# Reading a minibinder's interface with a bacterial antibiotic biosynthesis monooxygenase

A proline stands at the center of this site on the target, a bacterial antibiotic biosynthesis monooxygenase, just where a helix gives way to a proline-rich loop. The helix mixes charged and nonpolar side chains, and the loop leads into a strand bearing a lysine and an arginine.

Target sequence: MTVLVTAEVQGQTRQGYEGMFSALSDGLKQAPGFVLHTAHPIEGGWRIIEVWQSKAEADQFFAKQVAPHLPPGIHPKRSIQELHSLLRS

The starting minibinder, 92 residues long: NKKVNKKKTIKDIKKRRKARQERIKKVKKILADDEDAKNFLDLVADGIYDYLIKVVLTDKELTEESAKAKIKHAEDVIQWTIEDYLEEKANQ

The predicted pose of the binder on its target:
């Protein structure tokens, strides 16, 4: 089931996000089930919004690739919602 | 500082992994039938310890001090994951 993954990362900075994106983007593009990744600043941190073909694939990538690279003191608040529909260009 | 003793450090990481697994069993009792939370916690813990072993084996600049810092930081990530689930459970 396709999922929307939202992560709010309080304390994250532009430089911190860009460092993680640079380190992870190749692996993300190759990750099974990856569809898209977006990010934008919010008050006090950053918000990540992704679409994955399954929750299991999103969780696998986060656990194996994202969690070990988190900056000190930074822990994302994740939520995952099933998507009823996905229409792409 | 001194370069890391790879064999000793990997032995320590494996010991910590086993101890962490025992603590996670206790957390899983509190999480009860939340199978998603229990499975995700296992995935994060496994990913963290696999990462630490890889760093010790491949990072030629690793020192005893930087290895200790990386181990502490990585275990803090697991602890924050636990705290997030316990907080969510308490708010139900």
């Amino acid at each position: 089931m396709t999922v929307l993954v939202t992560a709010e990362v309080q304390g994250q900075t532009r430089q911190g996000y860009e460092g993680m994106f640079s380190a992870l983007s190749d692996g993300l593009k190759q990750a099974p089930g990856f569809v898209l990744h977006t990010a934008h600043p919010i008050e006090g941190g950053w918000r990540i919004i992704e679409v994955w073909q399954s929750k299991a694939e999103a969780d696998q990538f986060f656990a194996k690739q994202v969690a070990p690279h988190l900056p000190p003191g930074i822990h994302p608040k994740r939520s995952i919602q099933e998507l009823h529909s996905l229409l792409r260009s | 500082n001194k370069k890391v003793n790879k064999k000793k450090t990997i032995k320590d990481i494996k010991k910590r992994r086993k101890a962490r697994q025992e603590r996670i069993k206790k957390v899983k009792k509190i999480l009860a039938d939340d199978e998603d939370a229990k499975n995700f916690l296992d995935l994060v813990a496994d990913g963290i310890y696999d990462y630490l072993i890889k760093v010790v084996l491949t990072d030629k600049e690793l020192t005893e001090e930087s290895a200790k810092a990386k181990i502490k930081h990585a275990e803090d990530v697991i602890q924050w994951t636990i705290e997030d689930y316990l907080e969510e459970k308490a708010n139900q």

All structures and binding effects here are computational predictions, and none comes from experiment.

The binder's helix 2 lies along the target's helix and reaches target Pro68, while its helix 3 follows the loop toward target Lys77. Each round makes an edit to the running best and is judged against it.

## Helix 2 and the helix 1 scaffold

Q: In round 1, how does I48W look for binding?

A: Very poor; predicted binding deteriorates sharply. The binder's Ile48, on helix 2, rests against target Ala67 and Pro68. With tryptophan there, the complex cannot be modelled with confidence, so the new contacts are unknown. The indole may be too large for a spot that accommodates isoleucine. The starting design remains the running best.

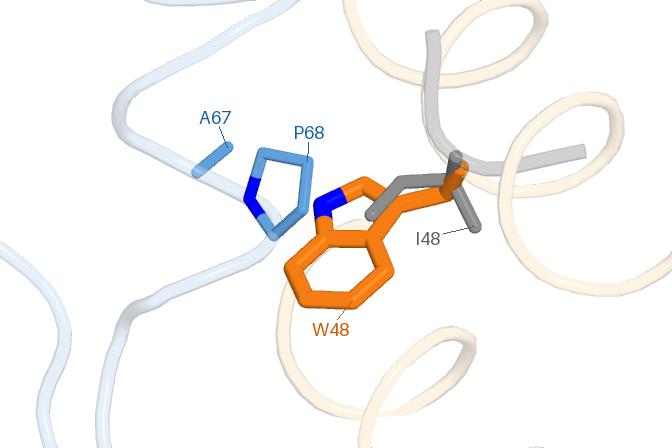
I48W beside target Ala67 and Pro68, with the old side chain in gray, the new one in orange and the target's residues in blue. In every panel, a dashed line is a polar contact in that particular model; a bond that most other predictions lack is treated as absent in the text.

Q: If we introduce D46W in round 2, should we expect the binder to improve?

A: No, expect a decline. The binder's Asp46, on helix 2, only grazes target Lys64, and the tryptophan variant has no reliable placement. Losing a negative charge near the lysine could matter, as could the added bulk, but the contacts cannot settle the cause.

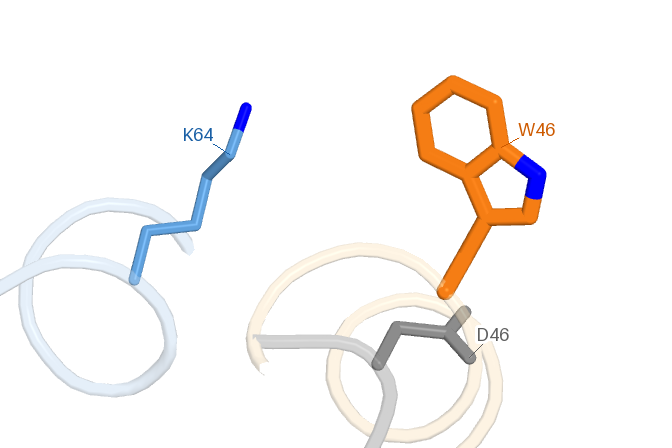
D46W with target Lys64.

Q: What happens to binding of the target when the binder carries I24L, in round 3?

A: Predicted binding stays about level. Neither isoleucine nor leucine at this helix 1 position keeps contact with the target. Elsewhere, binder Asp36 settles against target Lys55 and binder Tyr51 against target His69, without evident benefit. The edit is not kept.

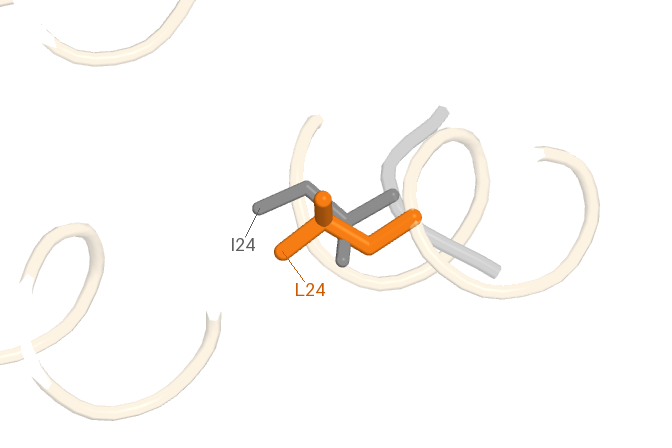
I24L, with no target residue close enough to draw.

Q: Hypothetically, would G47S in round 4 make this binder worse at binding the target or better?

A: Better, by prediction. The binder's Gly47, on helix 2, skims target Ala63, Lys64 and Pro68, whereas serine sits against Lys64. Binder Tyr51 also picks up target His69, although binder Leu43 loses target Asp59 and binder His73 loses target Pro71. Serine plausibly fills a small gap while making the helix less flexible than glycine does. G47S is carried forward.

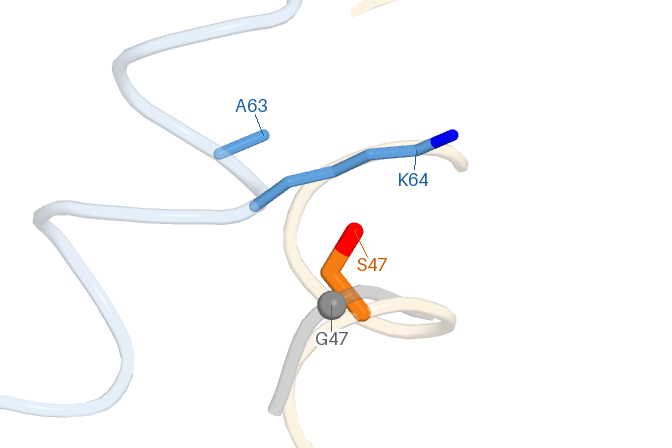
G47S with target Ala63 and Lys64.

## The charged flanks of the site

Q: How does D84S look for binding in round 5?

A: Unremarkable, with predicted binding essentially unchanged. The binder's Asp84, on helix 3, hydrogen-bonds to target His75 and forms a salt bridge with target Lys77. Serine holds neither, and packing elsewhere shows both gains and losses. Polar contacts compete with water, which may explain why these seem dispensable. Asp84 stays.

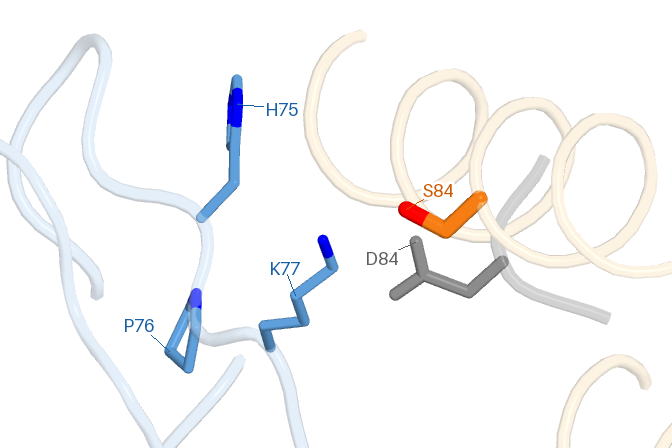
D84S with target His75, Pro76 and Lys77.

Q: Should we expect the binder to improve if round 6 introduces L43E?

A: No, expect weaker binding. The binder's Leu43, on helix 2, lies against target Gln60 and Ala63. Glutamate only brushes these and target Lys64, forming no salt bridge, though binder Phe40 gains contact with Ala63. A carboxylate is probably a poor substitute for nonpolar packing here, especially near the target's acidic Asp59.

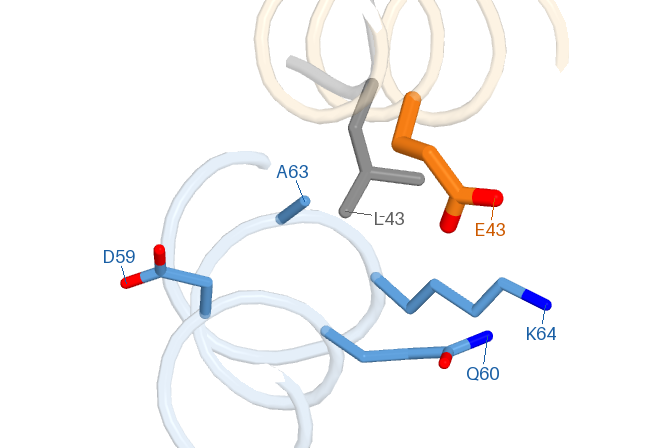
L43E with target Asp59, Gln60, Ala63 and Lys64.

## Helix 3 and the proline-rich loop

Q: In round 7, what happens to binding when the binder carries A74L?

A: Binding is predicted to improve greatly. The binder's Ala74, on helix 3, has no lasting contact with the target, but leucine reaches target Pro68. Binder Ile48 and Tyr51 already meet that proline from helix 2, so the longer side chain probably helps enclose its nonpolar ring. A74L joins G47S in the running best.

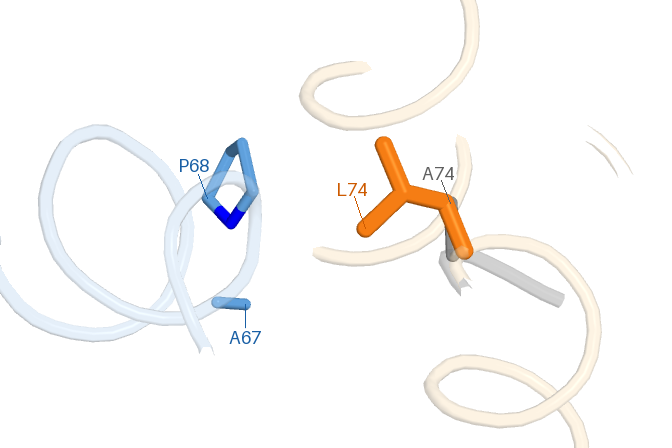
A74L with target Ala67 and Pro68.

Q: Would D76E, in round 8, make this binder worse at binding the target or better?

A: Neither, by prediction. This helix 3 position makes no sustained target contact with either acid, and the edit preserves the charge. A salt bridge between binder Glu87 and target Lys77 disappears at no apparent cost. The edit is set aside.

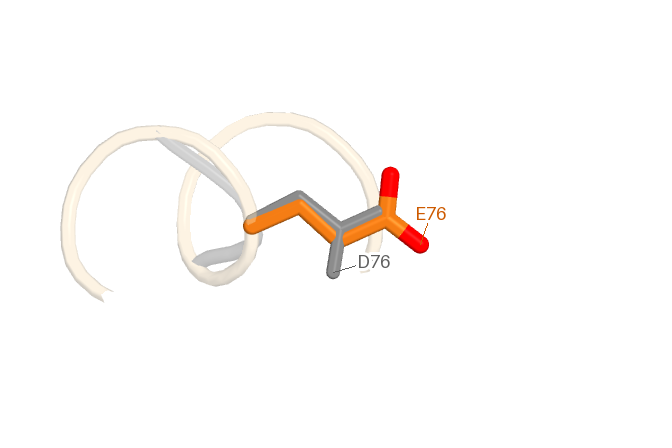
D76E, with no target residue near enough to show.

Q: How does V77F look for binding in round 9?

A: Poor; modelled binding deteriorates. The binder's Val77, on helix 3, touches target Leu70, and phenylalanine extends to target Phe62, Ala67 and His75 as well. Binder Leu43 and Ser47 gain contacts, but binder Tyr51 leaves target His69 and the salt bridge from binder Glu87 breaks. The ring may make room for itself by shifting the rest of the interface.

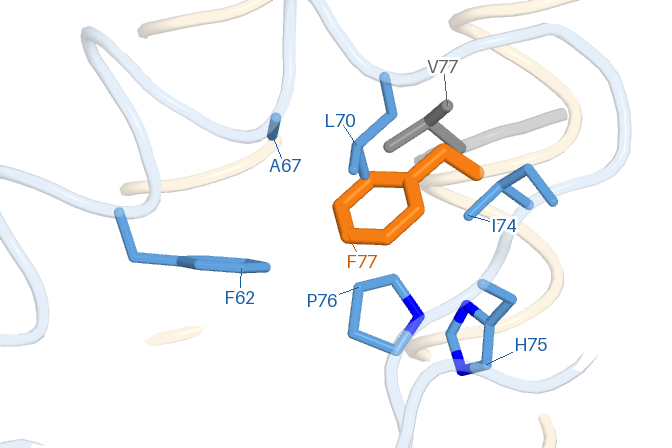
V77F among target Phe62, Ala67, Leu70 and His75.

Q: If we introduce Y85A in round 10, should we expect the binder to improve?

A: Yes, improvement is expected. Neither tyrosine nor alanine at this helix 3 position steadily touches the target, so contacts do not explain the gain. Alanine favors helices, which makes an effect on the binder's own fold one possibility. The running best now carries G47S/A74L/Y85A.

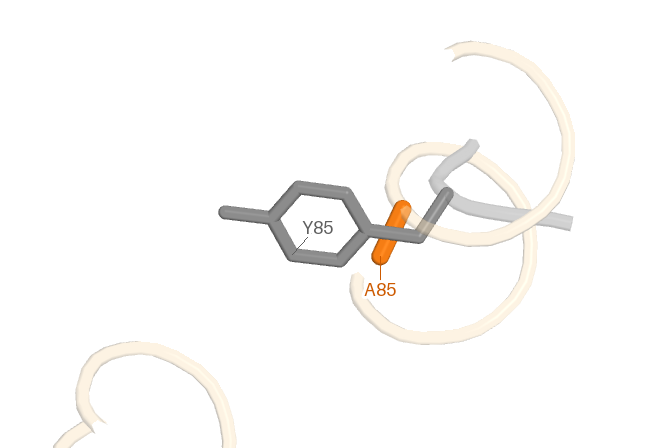
Y85A, with no target residue within drawing range.

Q: What happens to binding of the target with H73F, in round 11?

A: It is predicted to weaken. The binder's His73, on helix 3, hydrogen-bonds to the backbone of target Leu70 and leans on target Pro72. Phenylalanine keeps the proline contact, but its ring has no polar atom to offer the backbone. The lost hydrogen bond is the likely cost.

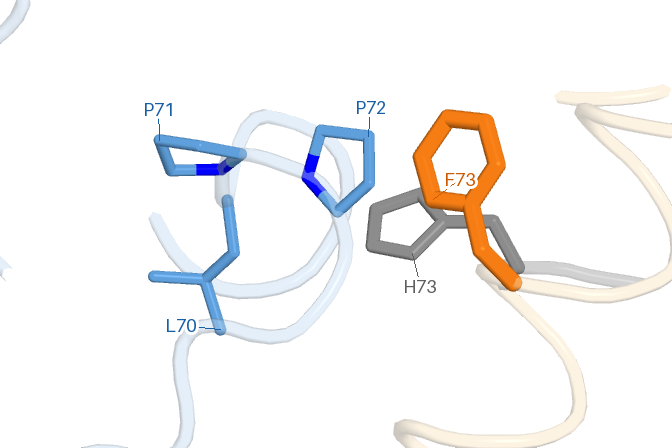
H73F with target Leu70, Pro71 and Pro72.

Q: Hypothetically, would V77E in round 12 make binding worse or better?

A: Neither better nor worse, as computed. In the running best, binder Val77 only grazes target Ala67 and Leu70. Glutamate lies against target Leu70 and His75 and hydrogen-bonds to that histidine, while binder Asp84 gains packing with target His75 and Lys77. The price of partly burying a charge may cancel these gains. Val77 stays.

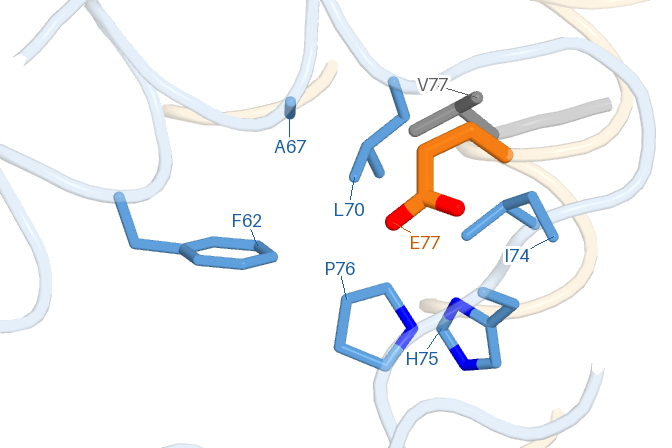
V77E with target Ala67, Leu70 and His75.

## The scaffold and the middle of the interface

Q: In round 13, how does I10A look for binding?

A: Unremarkable; predicted binding is about the same. The binder's Ile10 sits on helix 1 without a stable target contact, and alanine makes none either. As in round 3, this fits a helix with little direct part in recognition. The edit is not carried forward.

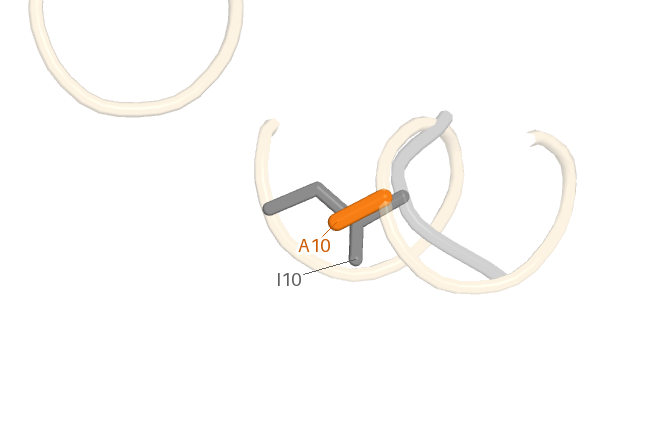
I10A, with no target residue close enough to appear.

Q: If round 14 introduces V77Y, should we expect the binder to improve?

A: No, expect a steep decline. Where the binder's valine makes only light contact, tyrosine presses against target Phe62, Ala67, Leu70 and His75. Some contacts form elsewhere, but binder Val44 loses target Ala63, binder Ser47 loses the hydrogen bond it makes to that alanine's backbone, and binder Ile48 loses target Pro68. Together with V77F, this suggests that a rigid aromatic ring here disturbs the seating of helix 2, while the slimmer, flexible glutamate can fit.

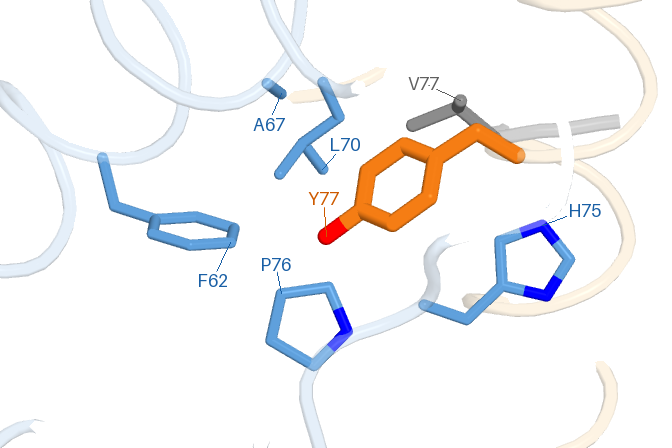
V77Y among target Phe62, Ala67, Leu70 and His75.

Q: What happens to binding when the binder carries I48R, in round 15?

A: Predicted binding deteriorates badly. Arginine still touches target Pro68, as isoleucine does, and binder His73 gains contact with that proline. However, binder Tyr51 comes away from target Pro68 and His69, and binder Ser47 loses its hydrogen bond. Read alongside I48W, this suggests that the position needs a compact nonpolar side chain that leaves its neighbors in place.

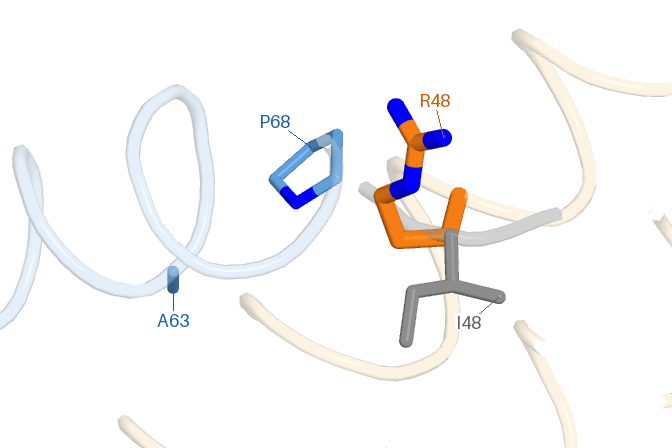
I48R with target Ala63 and Pro68.

## Along the target's helix

Q: Would F40D, in round 16, make this binder worse at binding the target or better?

A: Much worse, by prediction. The binder's Phe40, on helix 2, lies against target Asp59 and Phe62. Aspartate gains a salt bridge to target Lys55, but gives up the ring's packing and puts a negative charge near Asp59. Binder Ile48 and Tyr51 also lose contacts with the target's loop. Lost packing and charge repulsion probably outweigh the new ion pair.

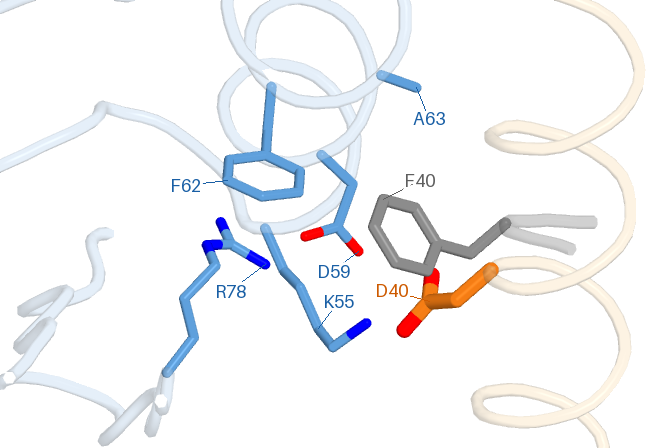
F40D with target Lys55, Asp59 and Phe62.

Q: How does L43P look for binding in round 17?

A: Poor; binding is expected to fall. In the running best, binder Leu43 lightly touches target Asp59, Gln60, Ala63 and Lys64, and proline retains only a faint contact with Ala63. Proline also lacks the backbone NH that a helix uses for hydrogen bonding. It may therefore distort helix 2 in addition to removing, as glutamate does, some of leucine's nonpolar cover.

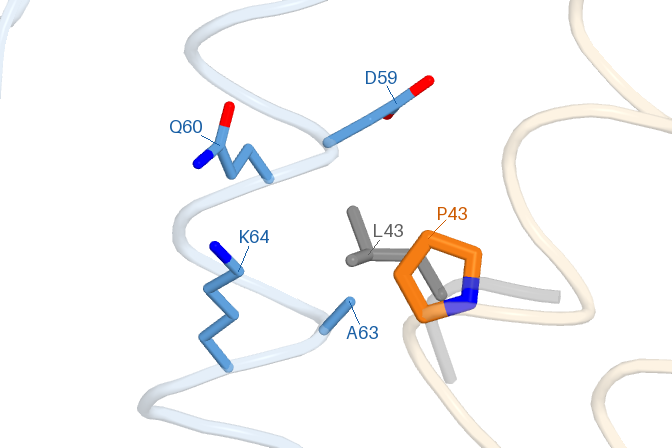
L43P with target Asp59, Gln60, Ala63 and Lys64.

## Where the loop meets the strand

Q: If we introduce D84V in round 18, should we expect the binder to improve?

A: No, expect a large decline. Valine gives up the aspartate's hydrogen bond to target His75 and salt bridge to target Lys77. Binder Glu87 loses its own bridge to that lysine, and binder Ile48 leaves target Pro68. Serine drops the same direct contacts harmlessly in round 5, so their loss alone is an unlikely explanation. Valine's branched, nonpolar side chain may suit this polar stretch of helix badly, though the two edits are made on different running bests.

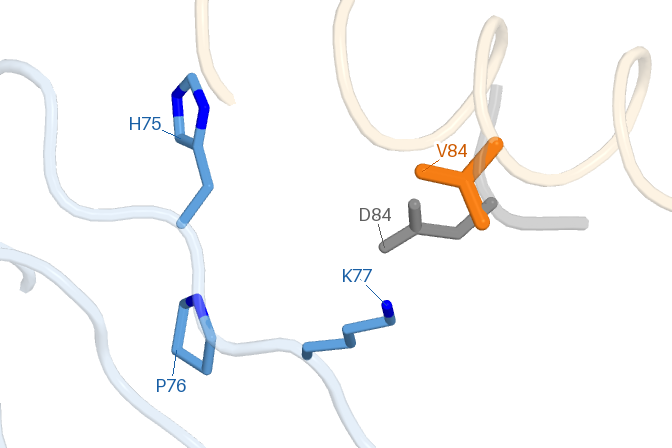
D84V with target His75, Pro76 and Lys77.

Q: In round 19, what happens to binding of the target when the binder carries W80R?

A: Computed binding drops sharply. The binder's Trp80, on helix 3, covers target Ile74 and His75. Arginine keeps only the histidine contact, and binder Ser47 loses its hydrogen bond to target Ala63. A flexible, charged chain probably cannot replace the broad indole surface against this loop.

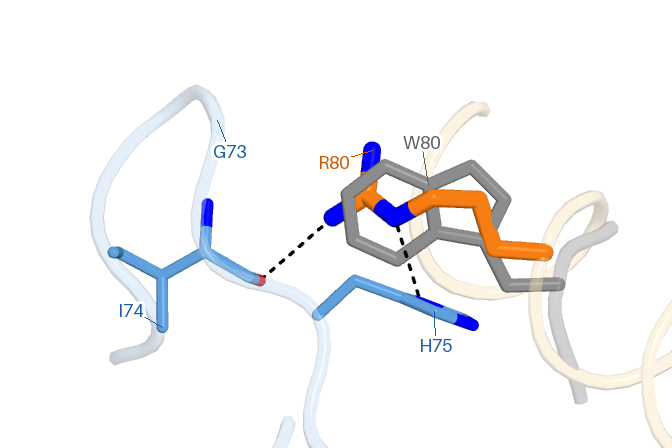
W80R with target Gly73, Ile74 and His75.

## The whole interface

The overall best design carries G47S/A74L/Y85A and is predicted to bind far better than the start, with a confidently modelled interface.

Its sequence: NKKVNKKKTIKDIKKRRKARQERIKKVKKILADDEDAKNFLDLVADSIYDYLIKVVLTDKELTEESAKAKIKHLEDVIQWTIEDALEEKANQ

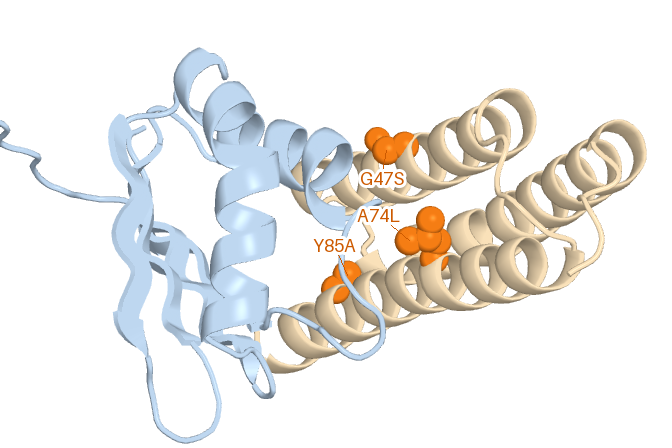
The whole final complex, with the target in pale blue, the binder in pale orange and the side chains of G47S/A74L/Y85A as orange spheres.

The predictions favor a binder that surrounds target Pro68 with well-fitted nonpolar surface: binder Ile48 and Tyr51 from helix 2, and Leu74 from helix 3. Along the target's helix, they favor aromatic binder Phe40 against target Asp59 and Phe62, with aliphatic Leu43 and Val44 beside it. Serine is preferred to glycine at binder position 47, where it hydrogen-bonds to the backbone of target Ala63.

Along the loop, the favored binder has His73 to hydrogen-bond with the backbone of target Leu70, and Trp80 to cover target Ile74 and His75. Binder Asp84 and Glu87 pair with target Lys77, although a small polar serine also serves at position 84. Away from the contacts, alanine is preferred to tyrosine at binder position 85.

The predictions argue against giving the binder a very large or long, charged side chain at 48, aromatic rings at 77, acids at 40 or 43, or proline at 43. They also disfavor tryptophan at 46, phenylalanine at 73, arginine at 80 and valine at 84. A side chain that touches more of this target can still lower predicted binding, so each new contact needs weighing against what its neighbors lose.